The target is FAD assembly factor SdhE from Alphaproteobacteria.

Target sequence: MVLTMDGRIKRLHHKCKYMGMHENDVIFARFSKRYLDDLPENEIPQFEKLLEENDLDIFKWITGKLPVPAEFDNEVMEKLRHCQEFVEHQYNP

Starting minibinder sequence: SIDYKNLTDKEVSEFLDEHDELYDKDFEKLSIEEKKAYLIGKFIMDGQDGLFEEVAKLSDDKLNKLRKFLEENKGKGMNAKILKEIEKIKNA

The predicted pose of the binder on its target:
Amino acid sequence: MVLTMDGRIKRLHHKCKYMGMHENDVIFARFSKRYLDDLPENEIPQFEKLLEENDLDIFKWITGKLPVPAEFDNEVMEKLRHCQEFVEHQYNP
Amino acid sequence: SIDYKNLTDKEVSEFLDEHDELYDKDFEKLSIEEKKAYLIGKFIMDGQDGLFEEVAKLSDDKLNKLRKFLEENKGKGMNAKILKEIEKIKNA
Repeated sequence: MVLTMDGRIKRLHHKCKYMGMHENDVIFARFSKRYLDDLPENEIPQFEKLLEENDLDIFKWITGKLPVPAEFDNEVMEKLRHCQEFVEHQYNP
Repeated sequence: SIDYKNLTDKEVSEFLDEHDELYDKDFEKLSIEEKKAYLIGKFIMDGQDGLFEEVAKLSDDKLNKLRKFLEENKGKGMNAKILKEIEKIKNA
């Protein structure tokens, strides 16, 4: 399928709602509500590339449990880090 | 039935909106058609458009096997690996 920018944003809204890991579902639902509709066009590919990664790794990068890889150390990651407030982390029992 | 080979923006949006409630339900309790829609919706969300017709052809037990494979391989989003598993499931 080949989507326009508008179609990509619609797909990303659904992806953010249904990430599959509860902690990420919360973080990404906040991200989509706060930022996604106004995300600069150059940041859309950055976000799409990040979403190809493992859910647990993404969570660890956002919450500071692992160093962020250089390719993901960008404005999208900073925005995601502003969406983690009060998320309980099951990985650190 | 949707022509999965040439999905448009509108078809993607309508499909995902129509089936949104499935993700709040227990997968194994879904009907066969709901299971197909669930998995096709997940592939659409992940940008994996080569898999839709293959999912639509699977029996109930094969849909359950595919769902289990996807759960065990979450975040490993390689189309070729998933397509290979679908072929394996079809031939089992």

All structures and outcomes described here were computed, with each design scored at its predicted interface, and none was measured.

## Position 87

Swapping binder glutamate 87 to lysine left predicted affinity about the same. Neither side chain made steady contact with the target from helix 5. Elsewhere, a close approach between binder Lys42 and target Lys15 disappeared without evident benefit. The starting design remained the parent, the best design so far and the basis for the next variant.

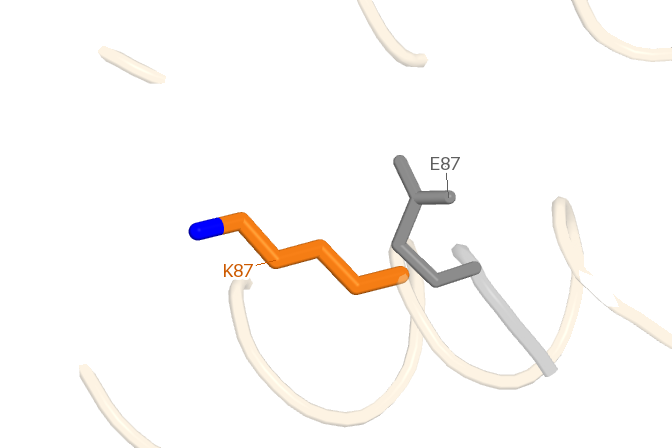
Binder glutamate 87 to lysine, with the old side chain gray and the new one orange; target residues, blue in close-ups, are too distant to appear. The close-ups each come from a single predicted structure, whose polar contacts are dashed; the discussion ignores those that don't recur across predictions.

## Positions 17 and 20

A variant changing aspartate 17 to tyrosine and aspartate 20 to leucine scored far below the parent. Both helix 1 aspartates had made polar contacts: Asp17 hydrogen-bonded to target His14, while Asp20 formed a salt bridge with target Lys17 and hydrogen-bonded to target Tyr18. The variant could not be placed reliably, perhaps because bulky, uncharged side chains could not sustain that network.

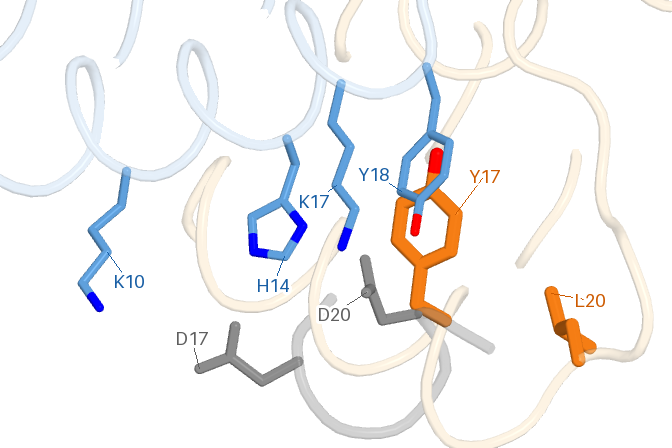
Aspartate 17 to tyrosine and aspartate 20 to leucine, overlaid on the parent's pose beside target Lys10, His14, Lys17 and Tyr18.

## Positions 7 and 75

Predicted affinity decreased with leucine 7 to glutamate and glycine 75 to aspartate. Of these binder loop residues, Leu7 had rested against target Met1, and Gly75 had grazed target Glu52 and Asn54. The pose became uncertain. Losing a hydrophobic contact or bringing an acid near Glu52 could each have contributed.

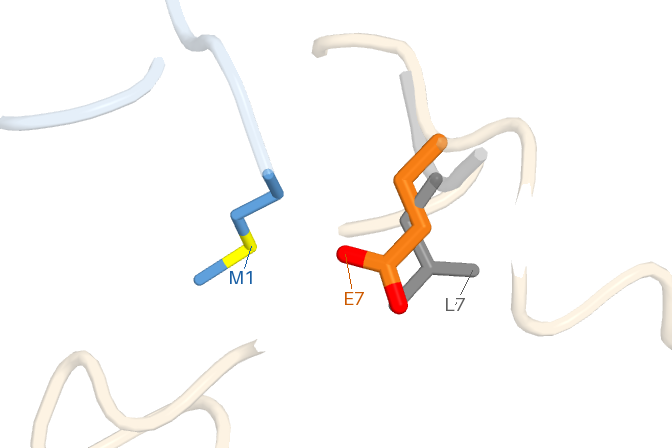
Leucine 7 to glutamate, with target Met1.

## Positions 16 and 49

Together, leucine 16 to lysine and aspartate 49 to isoleucine were predicted to diminish binding greatly. Leu16 in helix 1 had lain against target His14, and Asp49 in helix 3 had hydrogen-bonded to the backbone of target Met1. No dependable pose emerged. Lysine may have been repelled by the basic target helix, and isoleucine's side chain cannot hydrogen-bond.

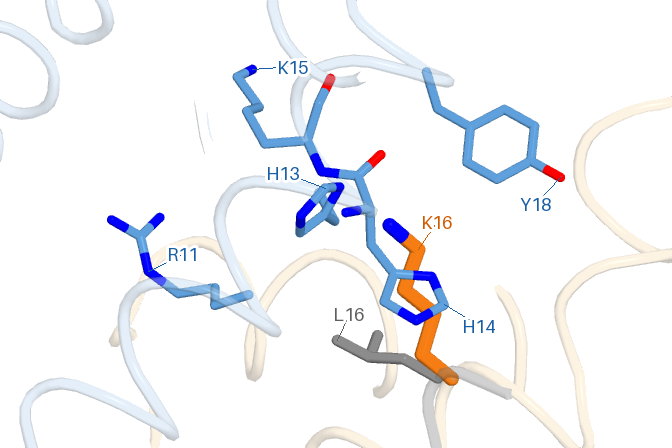
Leucine 16 to lysine, overlaid on the parent's pose near target Arg11, His14, Lys15 and Tyr18.

## Positions 20 and 42

The variant with aspartate 20 to lysine and lysine 42 to valine scored below the parent. Its placement was unclear, but the first swap put a positive charge where an acid had paired with target Lys17. The second removed a helix 2 lysine that, despite lying near target Lys15, had hydrogen-bonded to the backbone of target Tyr18. Either change may have hurt.

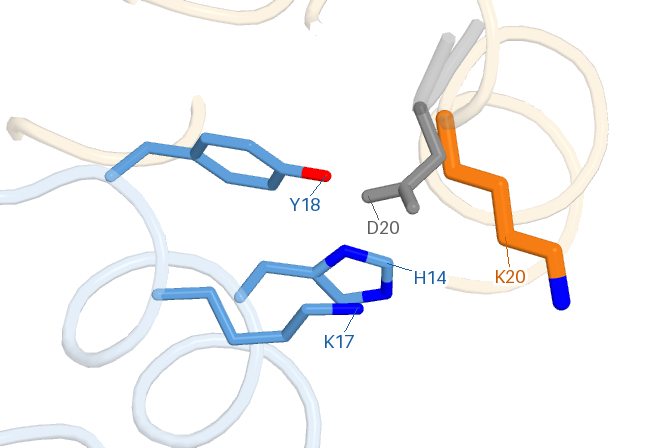
Aspartate 20 to lysine, with target His14, Lys17 and Tyr18.

## Positions 8 and 45

Changing threonine 8 to valine and methionine 45 to phenylalanine sharply decreased predicted affinity. Binder Thr8 had only brushed target Leu3, whereas Met45 in helix 2 had nestled among target His14, Lys15 and Tyr18, its backbone hydrogen-bonded to target Arg11. A rigid ring might not fit where flexible methionine did, though the pose was unresolved and neither swap was tested alone.

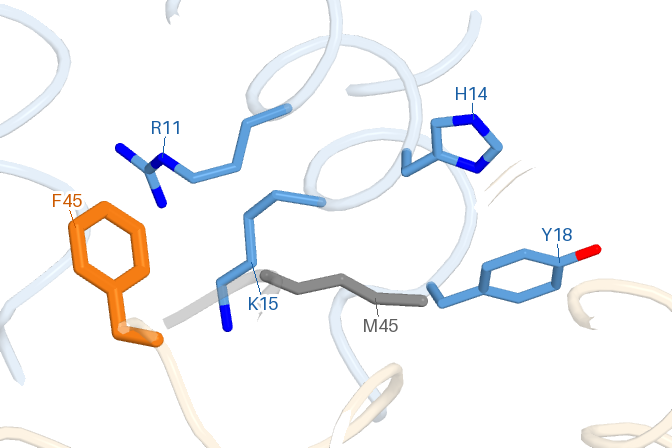
Methionine 45 to phenylalanine, overlaid on the parent's pose among target Arg11, His14, Lys15 and Tyr18.

## Positions 74 and 77

Changing lysine 74 to arginine and glycine 77 to lysine increased predicted affinity. In this binder loop, Lys74 had only skimmed the target and Gly77 had made no steady contact. Arg74 now lay against target Gly20 and formed a salt bridge with target Asp55, while Lys77 paired with target Glu53. The backbones of binder Arg74 and Gly75 hydrogen-bonded to target Asn54, and binder Asp20 gained a hydrogen bond to target His14.

Long, basic side chains plausibly suited this acidic patch, although their separate contributions were unknown. This variant became the parent.

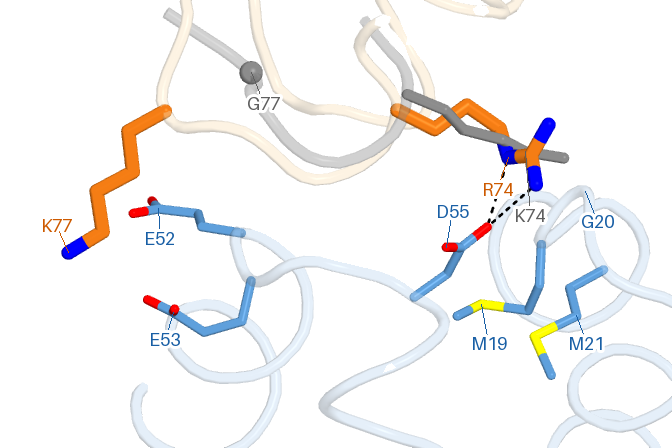
Lysine 74 to arginine and glycine 77 to lysine, near target Gly20, Glu52, Glu53 and Asp55.

## Position 18

With glutamate 18 to glutamine, the design scored level with the parent, which was retained. Neither residue engaged the target steadily from this helix 1 position, so its charge seemed to matter little.

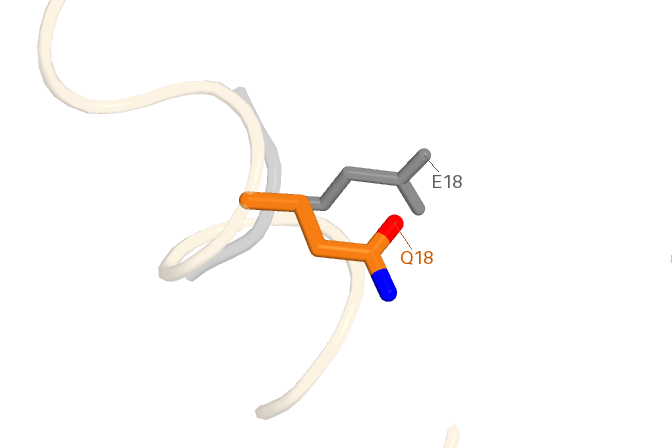
Glutamate 18 to glutamine, with no target residue close enough to draw.

## Positions 17 and 75

Swapping aspartate 17 to histidine and glycine 75 to methionine was predicted to diminish binding. Asp17 had held a salt bridge to target Lys10 and a hydrogen bond to target His14, but His17 scarcely reached His14. Met75 lost glycine's backbone hydrogen bond to target Asn54. Binder Asp20 also lost its salt bridge to target Lys17 and a hydrogen bond to target Tyr18, and binder Lys76 approached target Lys15, suggesting a wider disturbance.

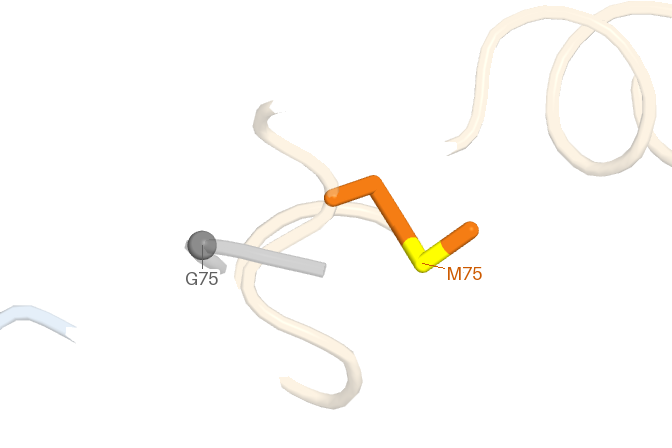
Glycine 75 to methionine, with the parent overlaid on the new pose and no target residue in range.

## Position 24

The variant carrying aspartate 24 to lysine scored far above the parent and replaced it. Neither residue at this helix 1 position touched the target steadily, so direct contacts did not explain the gain. Elsewhere, binder Ser13 gained a hydrogen bond to target Lys10, and binder Leu16 settled against target Lys10 and Arg11. Binder Leu7 and Asp9 lost packing with target Met1 and Gly7, respectively, and binder Asp17 lost its hydrogen bond to target His14. The helix may have seated itself differently.

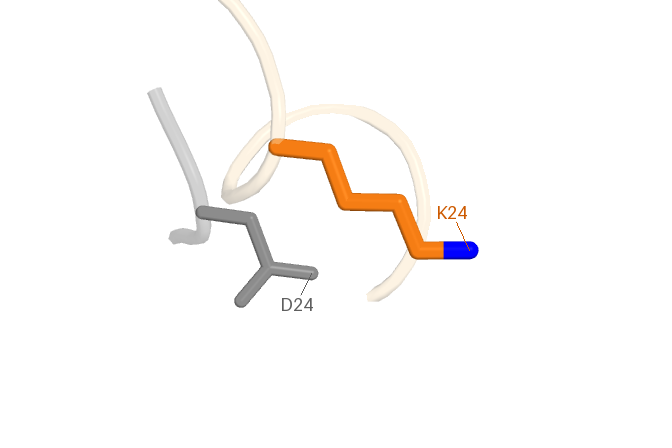
Aspartate 24 to lysine, with no target residue near enough to show.

## Positions 9 and 13

Predicted affinity held steady with aspartate 9 to glutamate and serine 13 to aspartate, and the parent stayed. In helix 1, Glu9 preserved the packing against target Leu3 and Thr4 and the hydrogen bonds to Thr4. Asp13 still touched target Lys10 but lacked serine's hydrogen bond, while binder Val12 picked up contact with target Met1.

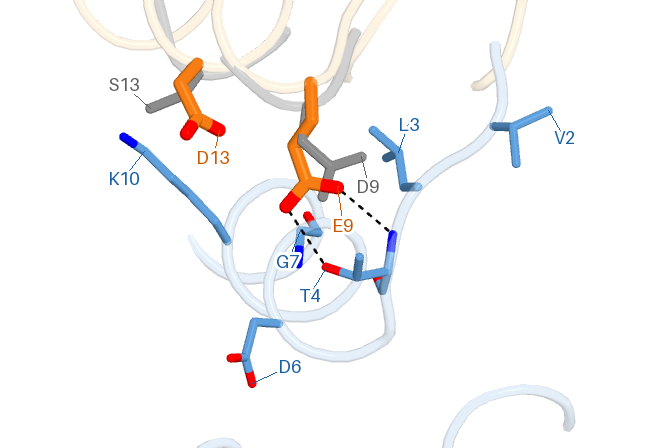
Aspartate 9 to glutamate and serine 13 to aspartate, near target Leu3, Thr4 and Lys10.

## Position 74

Swapping arginine 74 to tyrosine decreased predicted affinity. Arg74 made only glancing contact with target Gly20 in this parent, whereas Tyr74 pressed against it and hydrogen-bonded to its backbone. However, binder Lys77 lost its salt bridge to target Glu53. Reduced positive charge near the acidic patch may have outweighed the closer fit.

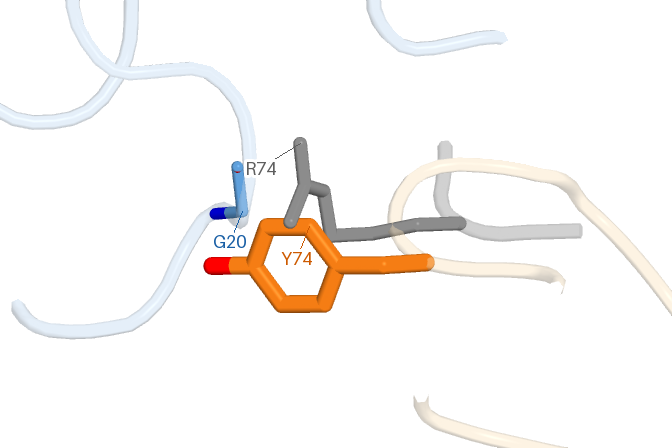
Arginine 74 to tyrosine, with target Gly20.

## Positions 13 and 44

Combining serine 13 to aspartate with isoleucine 44 to tryptophan gave a variant that scored far below the parent. It had no trustworthy pose. Ser13 had hydrogen-bonded to target Lys10, and Ile44 in helix 2 had touched target Met1, its backbone hydrogen-bonded to target Arg11. Since Asp13 had been tolerated alongside binder Glu9, crowding by tryptophan was the likelier cause, though it was not isolated.

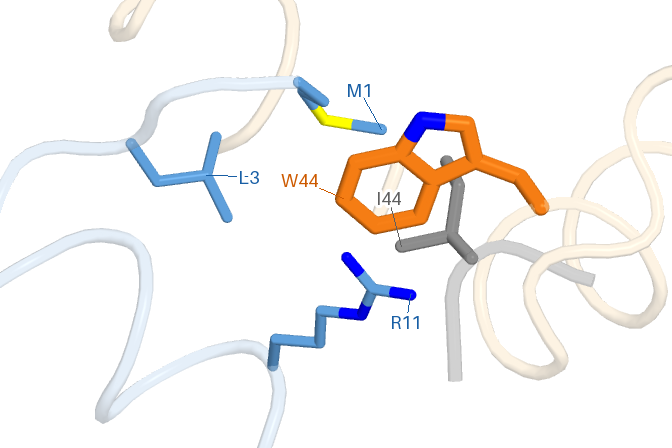
Isoleucine 44 to tryptophan, with target Met1, Leu3 and Arg11.

## Position 76

Changing lysine 76 to threonine made little difference to predicted binding and was not kept. Lys76 had only brushed target Asn54, and Thr76 made no lasting contact. The salt bridge from binder Lys77 to target Glu53 vanished again, suggesting that its loss alone did not explain the Tyr74 result.

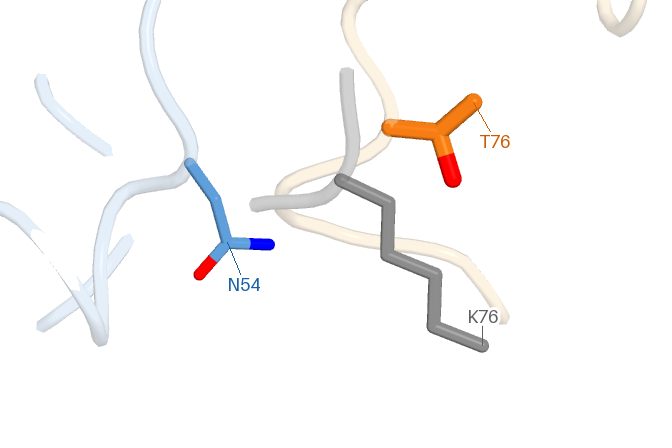
Lysine 76 to threonine, with target Asn54.

## Positions 16 and 19

Leucine 16 to phenylalanine, paired with histidine 19 to tyrosine, was predicted to diminish binding. Phe16 still lay against target Lys10, Arg11 and His14 but lost leucine's backbone hydrogen bond to His14. Tyr19 kept histidine's contact with target Tyr18. Binder Asp9 parted from target Leu3, and binder Asp17 lost its salt bridge to target Lys10, so the larger side chains may have nudged helix 1 aside.

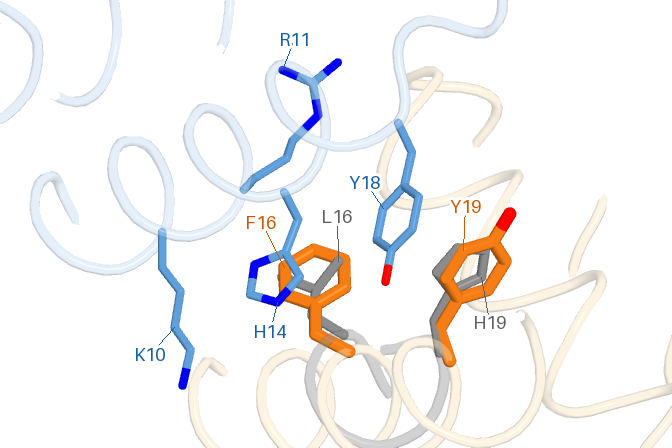
Leucine 16 to phenylalanine and histidine 19 to tyrosine, with target Lys10, Arg11, His14 and Tyr18.

## Positions 87 and 90

Glutamate 87 to lysine, paired with lysine 90 to methionine, was predicted to boost binding, and both swaps entered the parent. Neither helix 5 position contacted the target steadily, before or after. Binder Lys77 shifted its packing from target Glu52 to Asn54, which offered no clear explanation. Lys87 alone had been neutral in the starting design, but Met90 was never tested separately.

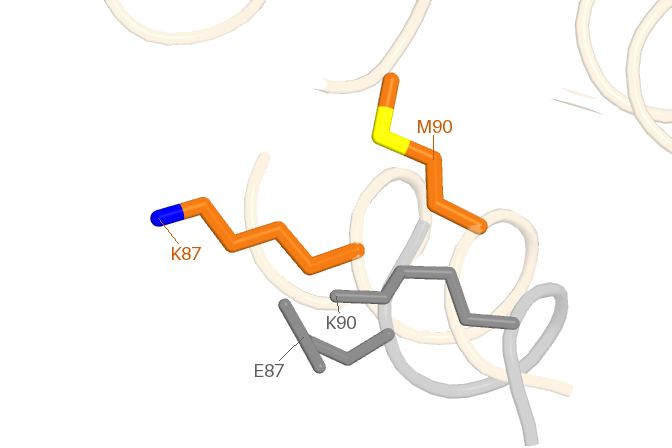
Glutamate 87 to lysine and lysine 90 to methionine, with no target residue in range.

## Positions 49 and 74

A variant with aspartate 49 to serine and arginine 74 to lysine scored about even with the parent and was set aside. Ser49 retained the packing and hydrogen bond with target Met1, suggesting that a small polar group sufficed. Lys74 lost the hydrogen bond that arginine now made to the backbone of target Gly20, but kept the packing and positive charge.

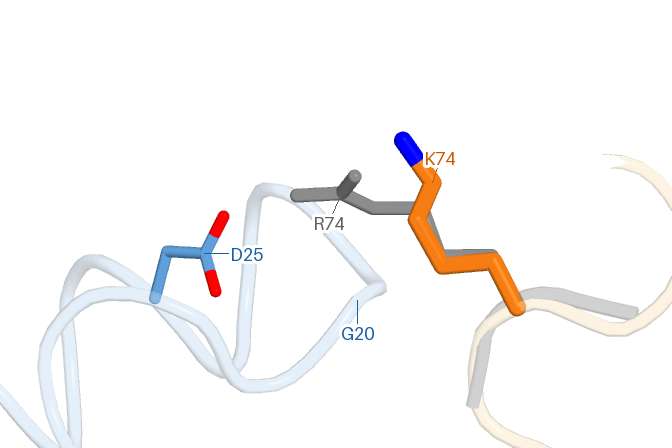
Arginine 74 to lysine, with target Gly20 and Asp25.

## Positions 9 and 13 revisited

Swapping aspartate 9 to glutamate and serine 13 to glutamate left predicted affinity essentially unchanged, so the parent stood. Glu9 again maintained the contacts with target Leu3 and Thr4, and Glu13 touched target Lys10 without serine's hydrogen bond. Binder Val12 reached target Met1 and binder Asp17 regained its hydrogen bond to target His14, perhaps offsetting that loss.

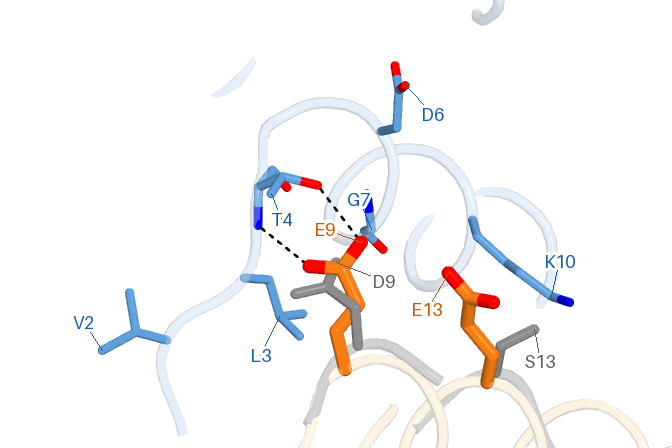
Aspartate 9 to glutamate and serine 13 to glutamate, near target Leu3, Thr4 and Lys10.

## What the predictions favored

The best design scored far above the start and had a confidently predicted interface. It carried aspartate 24 to lysine, lysine 74 to arginine, glycine 77 to lysine, glutamate 87 to lysine and lysine 90 to methionine.

Final sequence: SIDYKNLTDKEVSEFLDEHDELYKKDFEKLSIEEKKAYLIGKFIMDGQDGLFEEVAKLSDDKLNKLRKFLEENRGKKMNAKILKEIKKIMNA

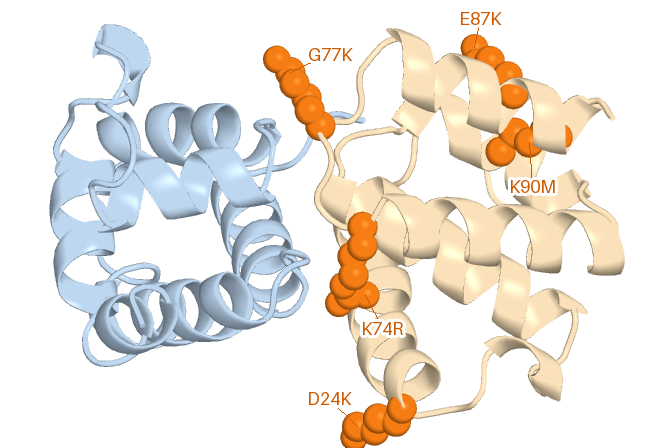
The final complex, with the target pale blue, the binder pale orange and side chains that differ from the start as orange spheres.

Against the target's basic helix, the predictions favored aliphatic binder residues, Leu16 and Met45, bordered by acids: Asp17, Asp20 and Asp46 paired with target Lys10, Lys17 and Lys15, respectively. At the target's N terminus, they favored binder Ile44, either acid at position 9 and a small hydrogen-bonding residue at 49. Near the target's acidic patch, they preferred a binder loop with basic residues at 74 and 77 and glycine at 75. Binder Lys24 and the combination of Lys87 and Met90 helped without steady target contact.

The changes to avoid were larger aromatics at binder positions 16, 44 and 45, lysine at 16, tyrosine at 74, and loss of the acids at 17 and 20. Of these, only Tyr74 was tested alone, so the rest were inferred from paired swaps.